Client: My target is a bacterial lumazine-binding protein, with this sequence: MTDSEKEAVRKVIQNYIDGTYQGDAKLLRDCFHKNAVMNGYLEEQLLMGGPEPFFENIENNPSMAEGGAPYKGEIASIDVVGNVASVTLKETGFGGSMAFTDYFHLIKEAGQWKIISKTFTTE

My starting nanobody is: QVQLQESGGGLVQAGGSLRLSCAVSGIPVSSLSNYWYRQAPGKQRELVAIIFRFGFTIYADSAKGRFTISRDNTKNTVYLQMDNLKPEDTAVYYCNARREGVEYWGQGTQVTVSS

This is the structural model for those sequences.
């Protein structure tokens, strides 16, 4: 049970990684709860709000896959307790050389795991 | 030495458009994250738009849907296209650039939107 829930959570985060690399904003939107927040530091700039600006930027720019960027995502930890989860993701090679640490919180609602929060920083 | 020079401000009627330019010298614009700020009389300077060096853009709520930040690496210039201008957009607009904790500022260009 816990292993299957961890794998379901892992799949959501893998879809986030794949959508980010391939420029698939539809896949990315499907990862996130409609009420999700996305807050953090992009370089020195504090960004507070929801994830839609991220989706728009993915849609409006050439994908990293098209450019052959060395983007990789590594799931450093997954913790699932009942219908909530936390995930730490390490991203490298974003846009060529940027690295991020992402802290996700997820909730299971109506049988589906969705990201409700991403808190992030560039490294 | 890095320098930023804004241009393209002026007087325009409400509903009109302006394009601001920020010419960058001394460093490739592609190595910078560029910001547009504005300051109206008696108000604090506020963020309008950002273009990060990897191409992502962020807009203040007041600018979304009306303003577009872009850059031309060949001309080493950052632009702010401002459409459907309103009197509330009247301000001095400043170009700002950042690289590895170092900030650069232009002198500002006045935008005045008449009703």
């Amino acid at each position: 049970m816990t292993d299957s829930e961890k794998e379901a959570v892992r799949k959501v985060i893998q879809n986030y990684i794949d959508g980010t690399y391939q420029g698939d904003a539809k896949l990315l939107r499907d990862c996130f709860h409609k009420n999700a927040v996305m807050n953090g530091y992009l370089e020195e700039q504090l960004l507070m709000g929801g994830p839609e600006p991220f989706f728009e930027n993915i849609e409006n720019n050439p994908s990293m896959a098209e450019g052959g960027a060395p983007y990789k995502g590594e799931i450093a930890s997954i913790d699932v307790v009942g219908n909530v989860a936390s995930v730490t993701l390490k991203e490298t090679g974003f846009g060529g050389s940027m690295a991020f640490t992402d802290y996700f919180h997820l909730i299971k609602e109506a049988g589906q795991w969705k990201i409700i929060s991403k808190t992030f920083t560039t490294e | 030495q890095v320098q930023l020079q804004e241009s393209g401000g002026g007087l325009v009627q409400a509903g009109g458009s302006l394009r601001l330019s920020c010419a960058v010298s001394g460093i490739p614009v592609s190595s910078l994250s560029n910001y547009w700020y504005r300051q109206a009389p008696g108000k604090q300077r506020e963020l309008v738009a950002i273009i990060f060096r990897f191409g992502f853009t962020i807009y203040a709520d007041s600018a979304k849907g009306r303003f577009t930040i872009s850059r031309d690496n060949t001309k080493n210039t950052v632009y702010l296209q401002m459409d459907n201008l309103k009197p509330e957009d009247t301000a001095v607009y400043y170009c700002n650039a950042r690289r590895e904790g170092v900030e650069y500022w232009g002198q500002g260009t006045q935008v005045t939107v008449s009703s």

How does it sit?

Consultant: All structures and binding changes here come from computation, not from the lab. Numbering is sequential along each chain, with no antibody scheme.

The nanobody docks mainly through CDR2. Its Ile50, Phe52 and Ile58 cover the target's strand residues Leu42, Gln45 and Leu47. Its Phe54 lies against target Leu42, Phe94 and Met98, and its Phe56 against target Phe94 and the helix bearing Phe54, Asn57 and Ile58. Binder Thr57 hydrogen-bonds to that asparagine. At an acidic target loop, binder Ser33 and Arg53 engage Glu43, while the backbone of binder Gly101 bonds to Glu44.

Client: That is our first reference. Up, down, or flat: binding after F54R with G101A?

Consultant: Sharply down, in the prediction. The variant finds no reliable docking position. Arginine brings a charge where binder Phe54 meets the oily target residues Leu42, Phe94 and Met98, a plausible mismatch. But alanine also stiffens the CDR3 backbone that bonds to target Glu44, so either substitution could be responsible.

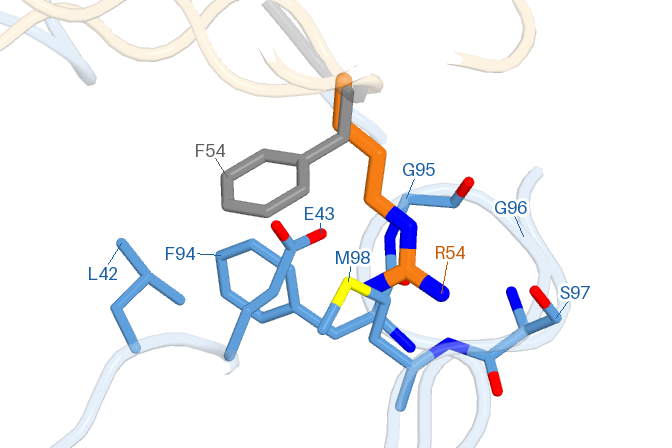
F54R laid onto the reference pose near target Leu42, Phe94 and Met98, with the old side chain gray, the new one orange and target residues blue. In every panel, a dashed line is a polar contact in that particular model; a bond that most other predictions lack is treated as absent in the text.

Client: How would F56I change the interaction with the target?

Consultant: It is predicted to weaken it greatly, leaving the pose uncertain. The binder's ring spans target Phe54, Asn57, Ile58 and Phe94. Isoleucine is hydrophobic too, but shorter and branched, so this site seems to need a broad, flat surface.

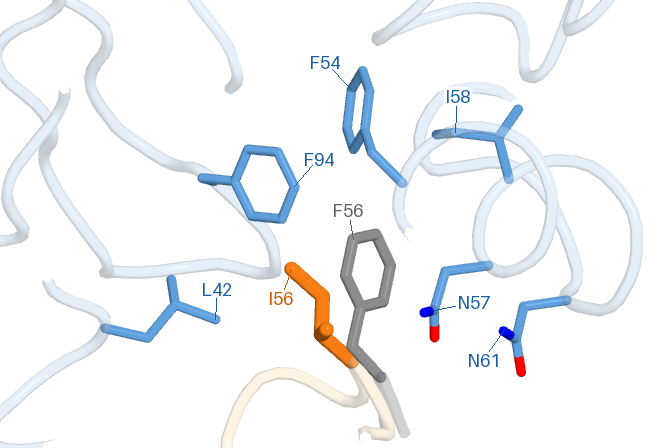
F56I beside target Phe54, Asn57, Ile58 and Phe94.

Client: Does F54L with F56Y compromise recognition of the target?

Consultant: Yes, predicted recognition is compromised. Binder Leu54 keeps target Phe94 and Met98 and adds a backbone bond to Glu43, but loses Leu42. Binder Tyr56 bonds to the backbone of target Phe54 and reaches Leu42, while leaving Ile58 and Phe94. Its hydroxyl may draw the ring out of place, though the leucine could share the blame.

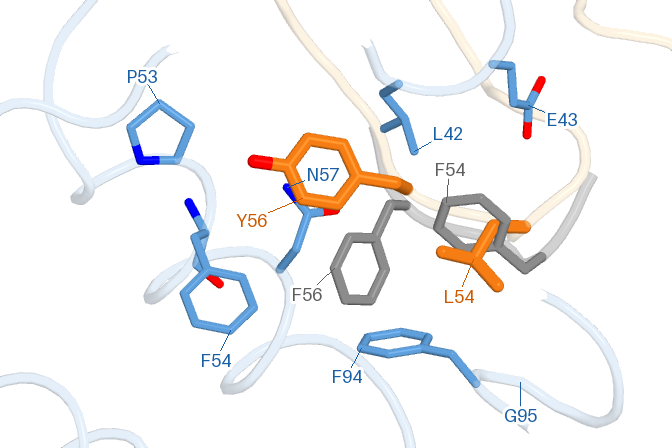
F56Y and F54L among target Leu42, Glu43, Phe54, Asn57 and Phe94.

Client: Up, down, or flat after Y35W with I50V?

Consultant: Far down, as modelled. Both positions face target Gln45. In CDR1, Trp35 presses against it where tyrosine only grazes it, while the shorter Val50 loses isoleucine's contact. Crowding by one or a gap left by the other could explain the drop.

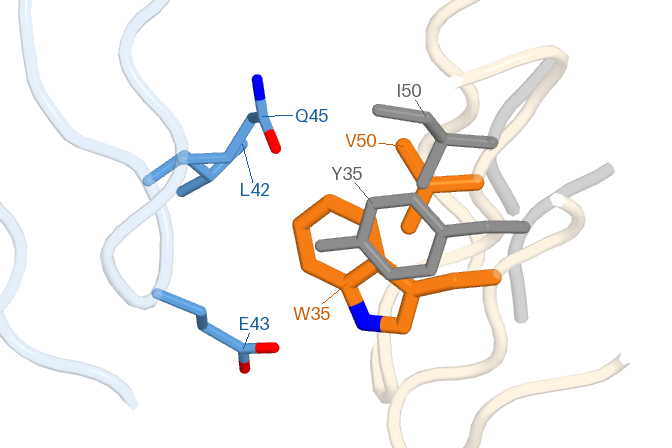
Y35W and I50V near target Leu42, Glu43 and Gln45.

Client: How would E100D change the interaction?

Consultant: It likely wouldn't change it, according to the prediction. In CDR3, Glu100 only brushes target Glu44, and the shorter aspartate makes no lasting contact. Binder Arg98 gains a salt bridge to Glu44 without evident benefit, so the reference stays.

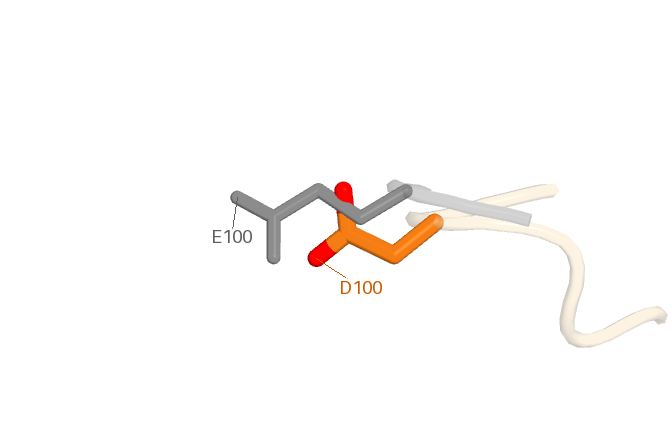
E100D, with no target residue close enough to be drawn.

Client: Does F56Q compromise recognition?

Consultant: Yes, severely in the prediction, with no dependable pose. Glutamine puts a flexible, polar chain where the ring covers target Phe54, Ile58 and Phe94. As with isoleucine, losing the aromatic surface looks like the problem.

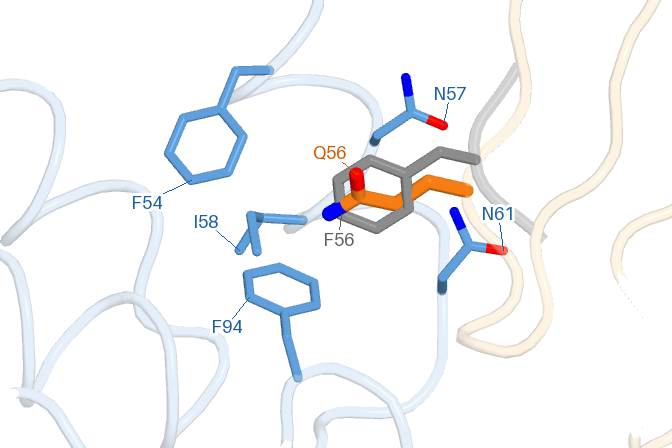
F56Q near target Phe54, Asn57, Ile58 and Phe94.

Client: Up, down, or flat after I50N with I58F?

Consultant: Predicted binding is down. Binder Asn50 trades packing against target Gln45 for a hydrogen bond. Binder Phe58 keeps target Leu47 and also reaches Pro53. Those contacts look reasonable and don't explain the loss, though partly burying a polar amide can cost more than its bond returns.

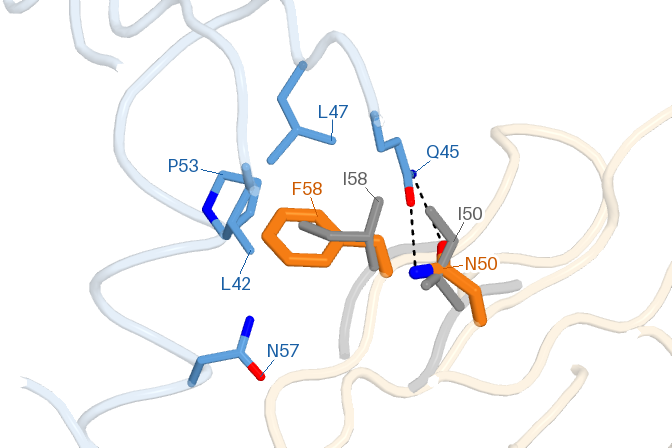
I58F and I50N beside target Gln45, Leu47 and Pro53.

Client: How would G55T change the interaction?

Consultant: It is expected to weaken it. Binder Gly55 skims target Asn57 and Asn61, and threonine adds a hydrogen bond to Asn61. However, glycine allows backbone angles that branched residues resist, so threonine may strain the CDR2 turn between the two phenylalanines.

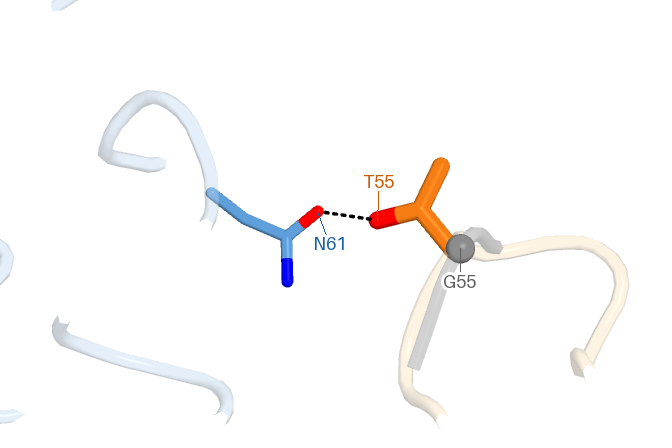
G55T next to target Asn61.

Client: Does F54I with G101P compromise recognition?

Consultant: No, predicted recognition improves, and this becomes the reference. Binder Ile54 keeps target Leu42, Phe94 and Met98 and adds a backbone bond to Glu43. Binder Phe52 and Arg53 also close in on Glu43, although Phe56 slips off target Ile58. Pro101 gives up glycine's bond to target Glu44. A compact hydrophobe may seat CDR2 better, or proline may steady CDR3; this step can't separate them.

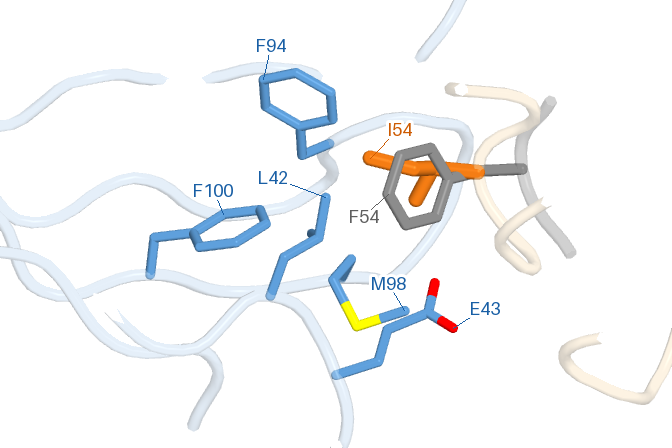
F54I among target Leu42, Glu43, Phe94 and Met98.

Client: Up, down, or flat after F56W with E100D?

Consultant: Up in the prediction, and both substitutions carry forward. Binder Trp56 keeps target Phe54, Asn57 and Phe94 and recovers Ile58. Binder Ile58 gains target Pro53, while positions 54 and 56 both let go of target Leu42. Binder Asp100 lies against target Glu44 and bonds to it through the backbone, as Glu100 does in the previous reference. The larger ring is the likelier cause, since E100D alone is neutral, but that comparison uses the starting design.

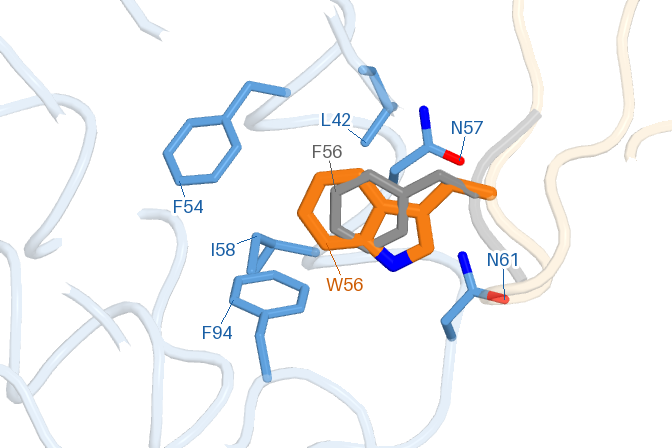
F56W against target Phe54, Asn57, Ile58 and Phe94.

Client: How would R53G change the interaction?

Consultant: It would weaken it greatly, the prediction says. Binder Arg53 forms salt bridges with target Glu43 and Glu44, and also holds Glu43 through packing and a backbone bond. Glycine keeps none of that, and binder Ser33, Phe52 and Ile54 each lose a contact. The arginine appears to anchor this region to the acidic loop.

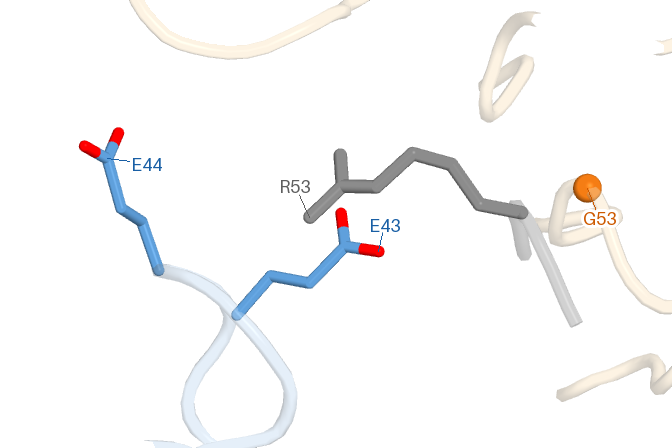
R53G facing target Glu43 and Glu44.

Client: Does S33L compromise recognition?

Consultant: No, modelled recognition improves, giving a new reference. In CDR1, Ser33 hydrogen-bonds to target Glu43 and Glu44, whereas leucine rests against Glu44 and Gln45. Polar side chains have carbon stems, and covering them may be worth more than bonds that water can replace. Three links also appear: binder Tyr35 to target Gln45, binder Arg98 to the backbone of target Glu44, and framework Lys64 to target Glu56.

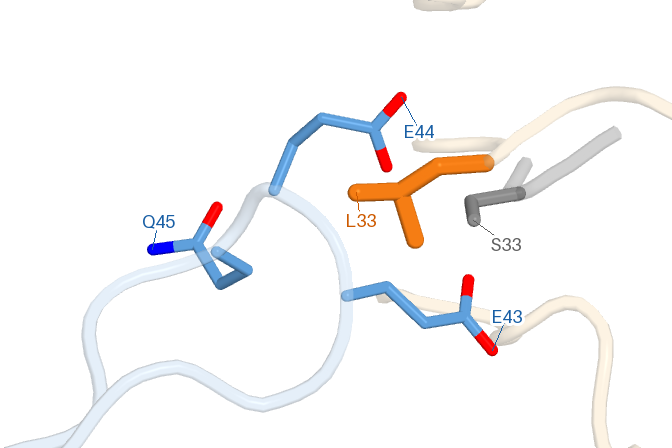
S33L beside target Glu43, Glu44 and Gln45.

Client: Up, down, or flat after L33Y with G55D?

Consultant: Steeply down, as computed. Binder Tyr33 packs against and bonds to target Glu43 and Glu44, but leaves Gln45, and binder Phe52 and Arg53 lose contacts with Glu43. Binder Asp55 only skirts target Asn57 and Asn61. The tyrosine may displace its neighbors, or losing glycine may again strain the turn.

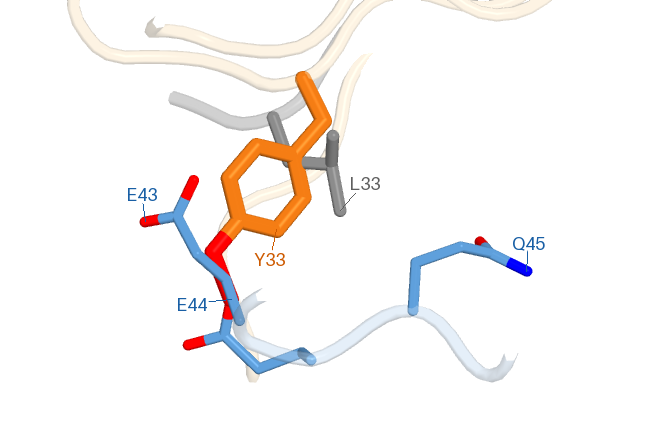
L33Y next to target Glu43, Glu44 and Gln45.

Client: How would L33Y with W56N change the interaction?

Consultant: It is predicted to weaken it drastically, with no trustworthy pose. Small, polar asparagine can hardly replace tryptophan across target Phe54, Asn57, Ile58 and Phe94. That fits the other non-aromatic substitutions here, but replacing binder Leu33 may contribute too.

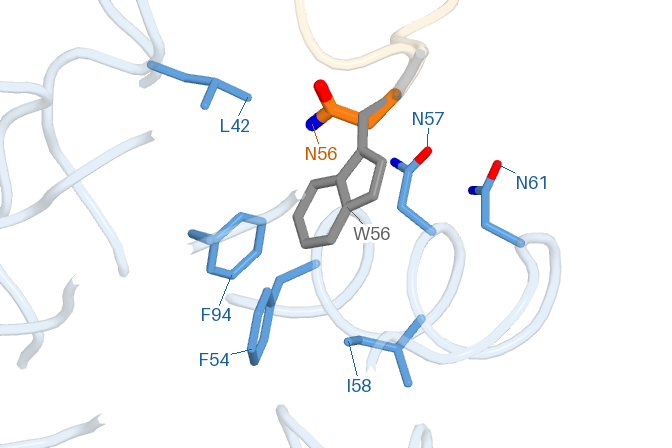
W56N laid onto the reference pose near target Phe54, Asn57, Ile58 and Phe94.

Client: Does W56Y with D100G compromise recognition?

Consultant: Yes, predicted recognition is badly compromised. Binder Tyr56 again bonds to the backbone of target Phe54 and touches Leu42, abandoning Ile58 and Phe94. Binder Gly100 keeps the backbone bond to target Glu44 but loses the packing. Binder Leu33, Lys64 and Arg98 each shed a contact as well. The repeated shift casts suspicion on tyrosine, though neither step tests it alone.

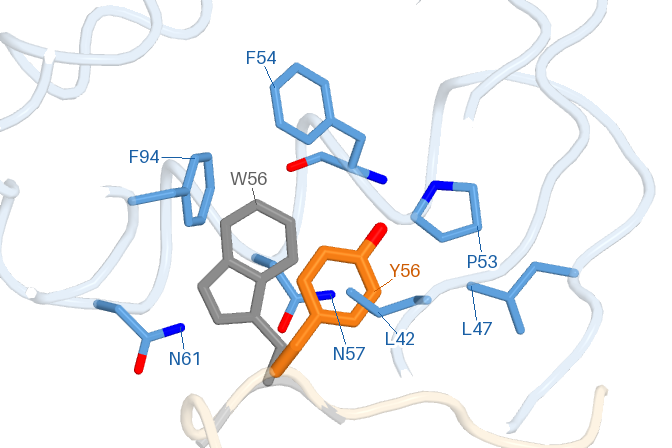
W56Y among target Leu42, Phe54, Asn57 and Phe94.

Client: Up, down, or flat after Y35M with D100N?

Consultant: Down, in the prediction. Binder Met35 hardly reaches target Gln45, losing tyrosine's packing and hydrogen bond. Binder Asn100 keeps aspartate's contacts with target Glu44 and removes the clash of like charges. Binder Arg98 switches its bond from Glu44 to Gln45, and Leu33 leaves Gln45. Any electrostatic relief seems outweighed, perhaps by the lost tyrosine.

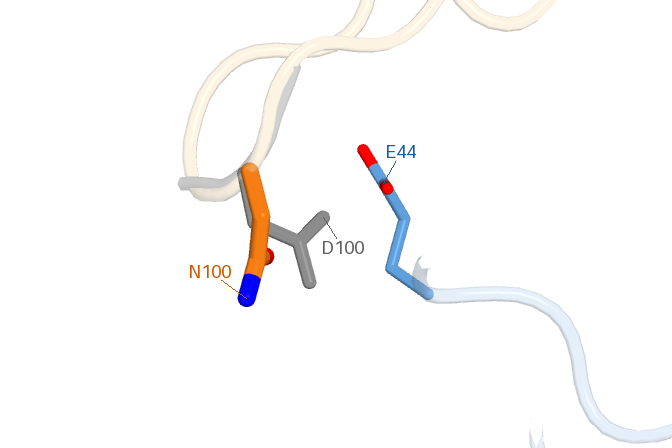
D100N next to target Glu44.

Client: Which design is best overall?

Consultant: The reference carrying S33L, F54I, F56W, E100D and G101P. Its predicted binding is far better than the start's, and its modelled interface is confident.

Its sequence is: QVQLQESGGGLVQAGGSLRLSCAVSGIPVSSLLNYWYRQAPGKQRELVAIIFRIGWTIYADSAKGRFTISRDNTKNTVYLQMDNLKPEDTAVYYCNARRDPVEYWGQGTQVTVSS

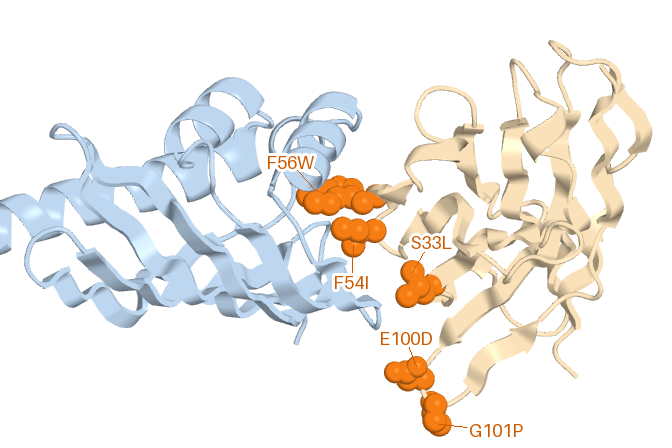
The whole final complex, with the target pale blue, the binder pale orange and side chains that differ from the start as orange spheres.

Client: So what does this target want from a binder?

Consultant: The predictions favor a large aromatic at binder position 56, with tryptophan in the best design, spanning target Phe54, Asn57, Ile58 and Phe94. Beside it, they favor a hydrophobe such as Ile54 against target Phe94 and Met98, and glycine at 55.

At the target's Glu43, Glu44 and Gln45, they favor binder Arg53 for charge pairing and Leu33 for packing. The best design also keeps Tyr35, Ile50, Phe52 and Ile58 over the target's strand residues, and has Asp100 and Pro101 in CDR3, though none of these is assessed alone in that setting.

They argue against non-aromatic residues at 56, threonine at 55 and losing Arg53. Tyrosine at 33 or 56 and arginine at 54 are suspect, but appear only in paired substitutions. Throughout, an extra hydrogen bond is no guarantee of better predicted binding, especially when it costs packing.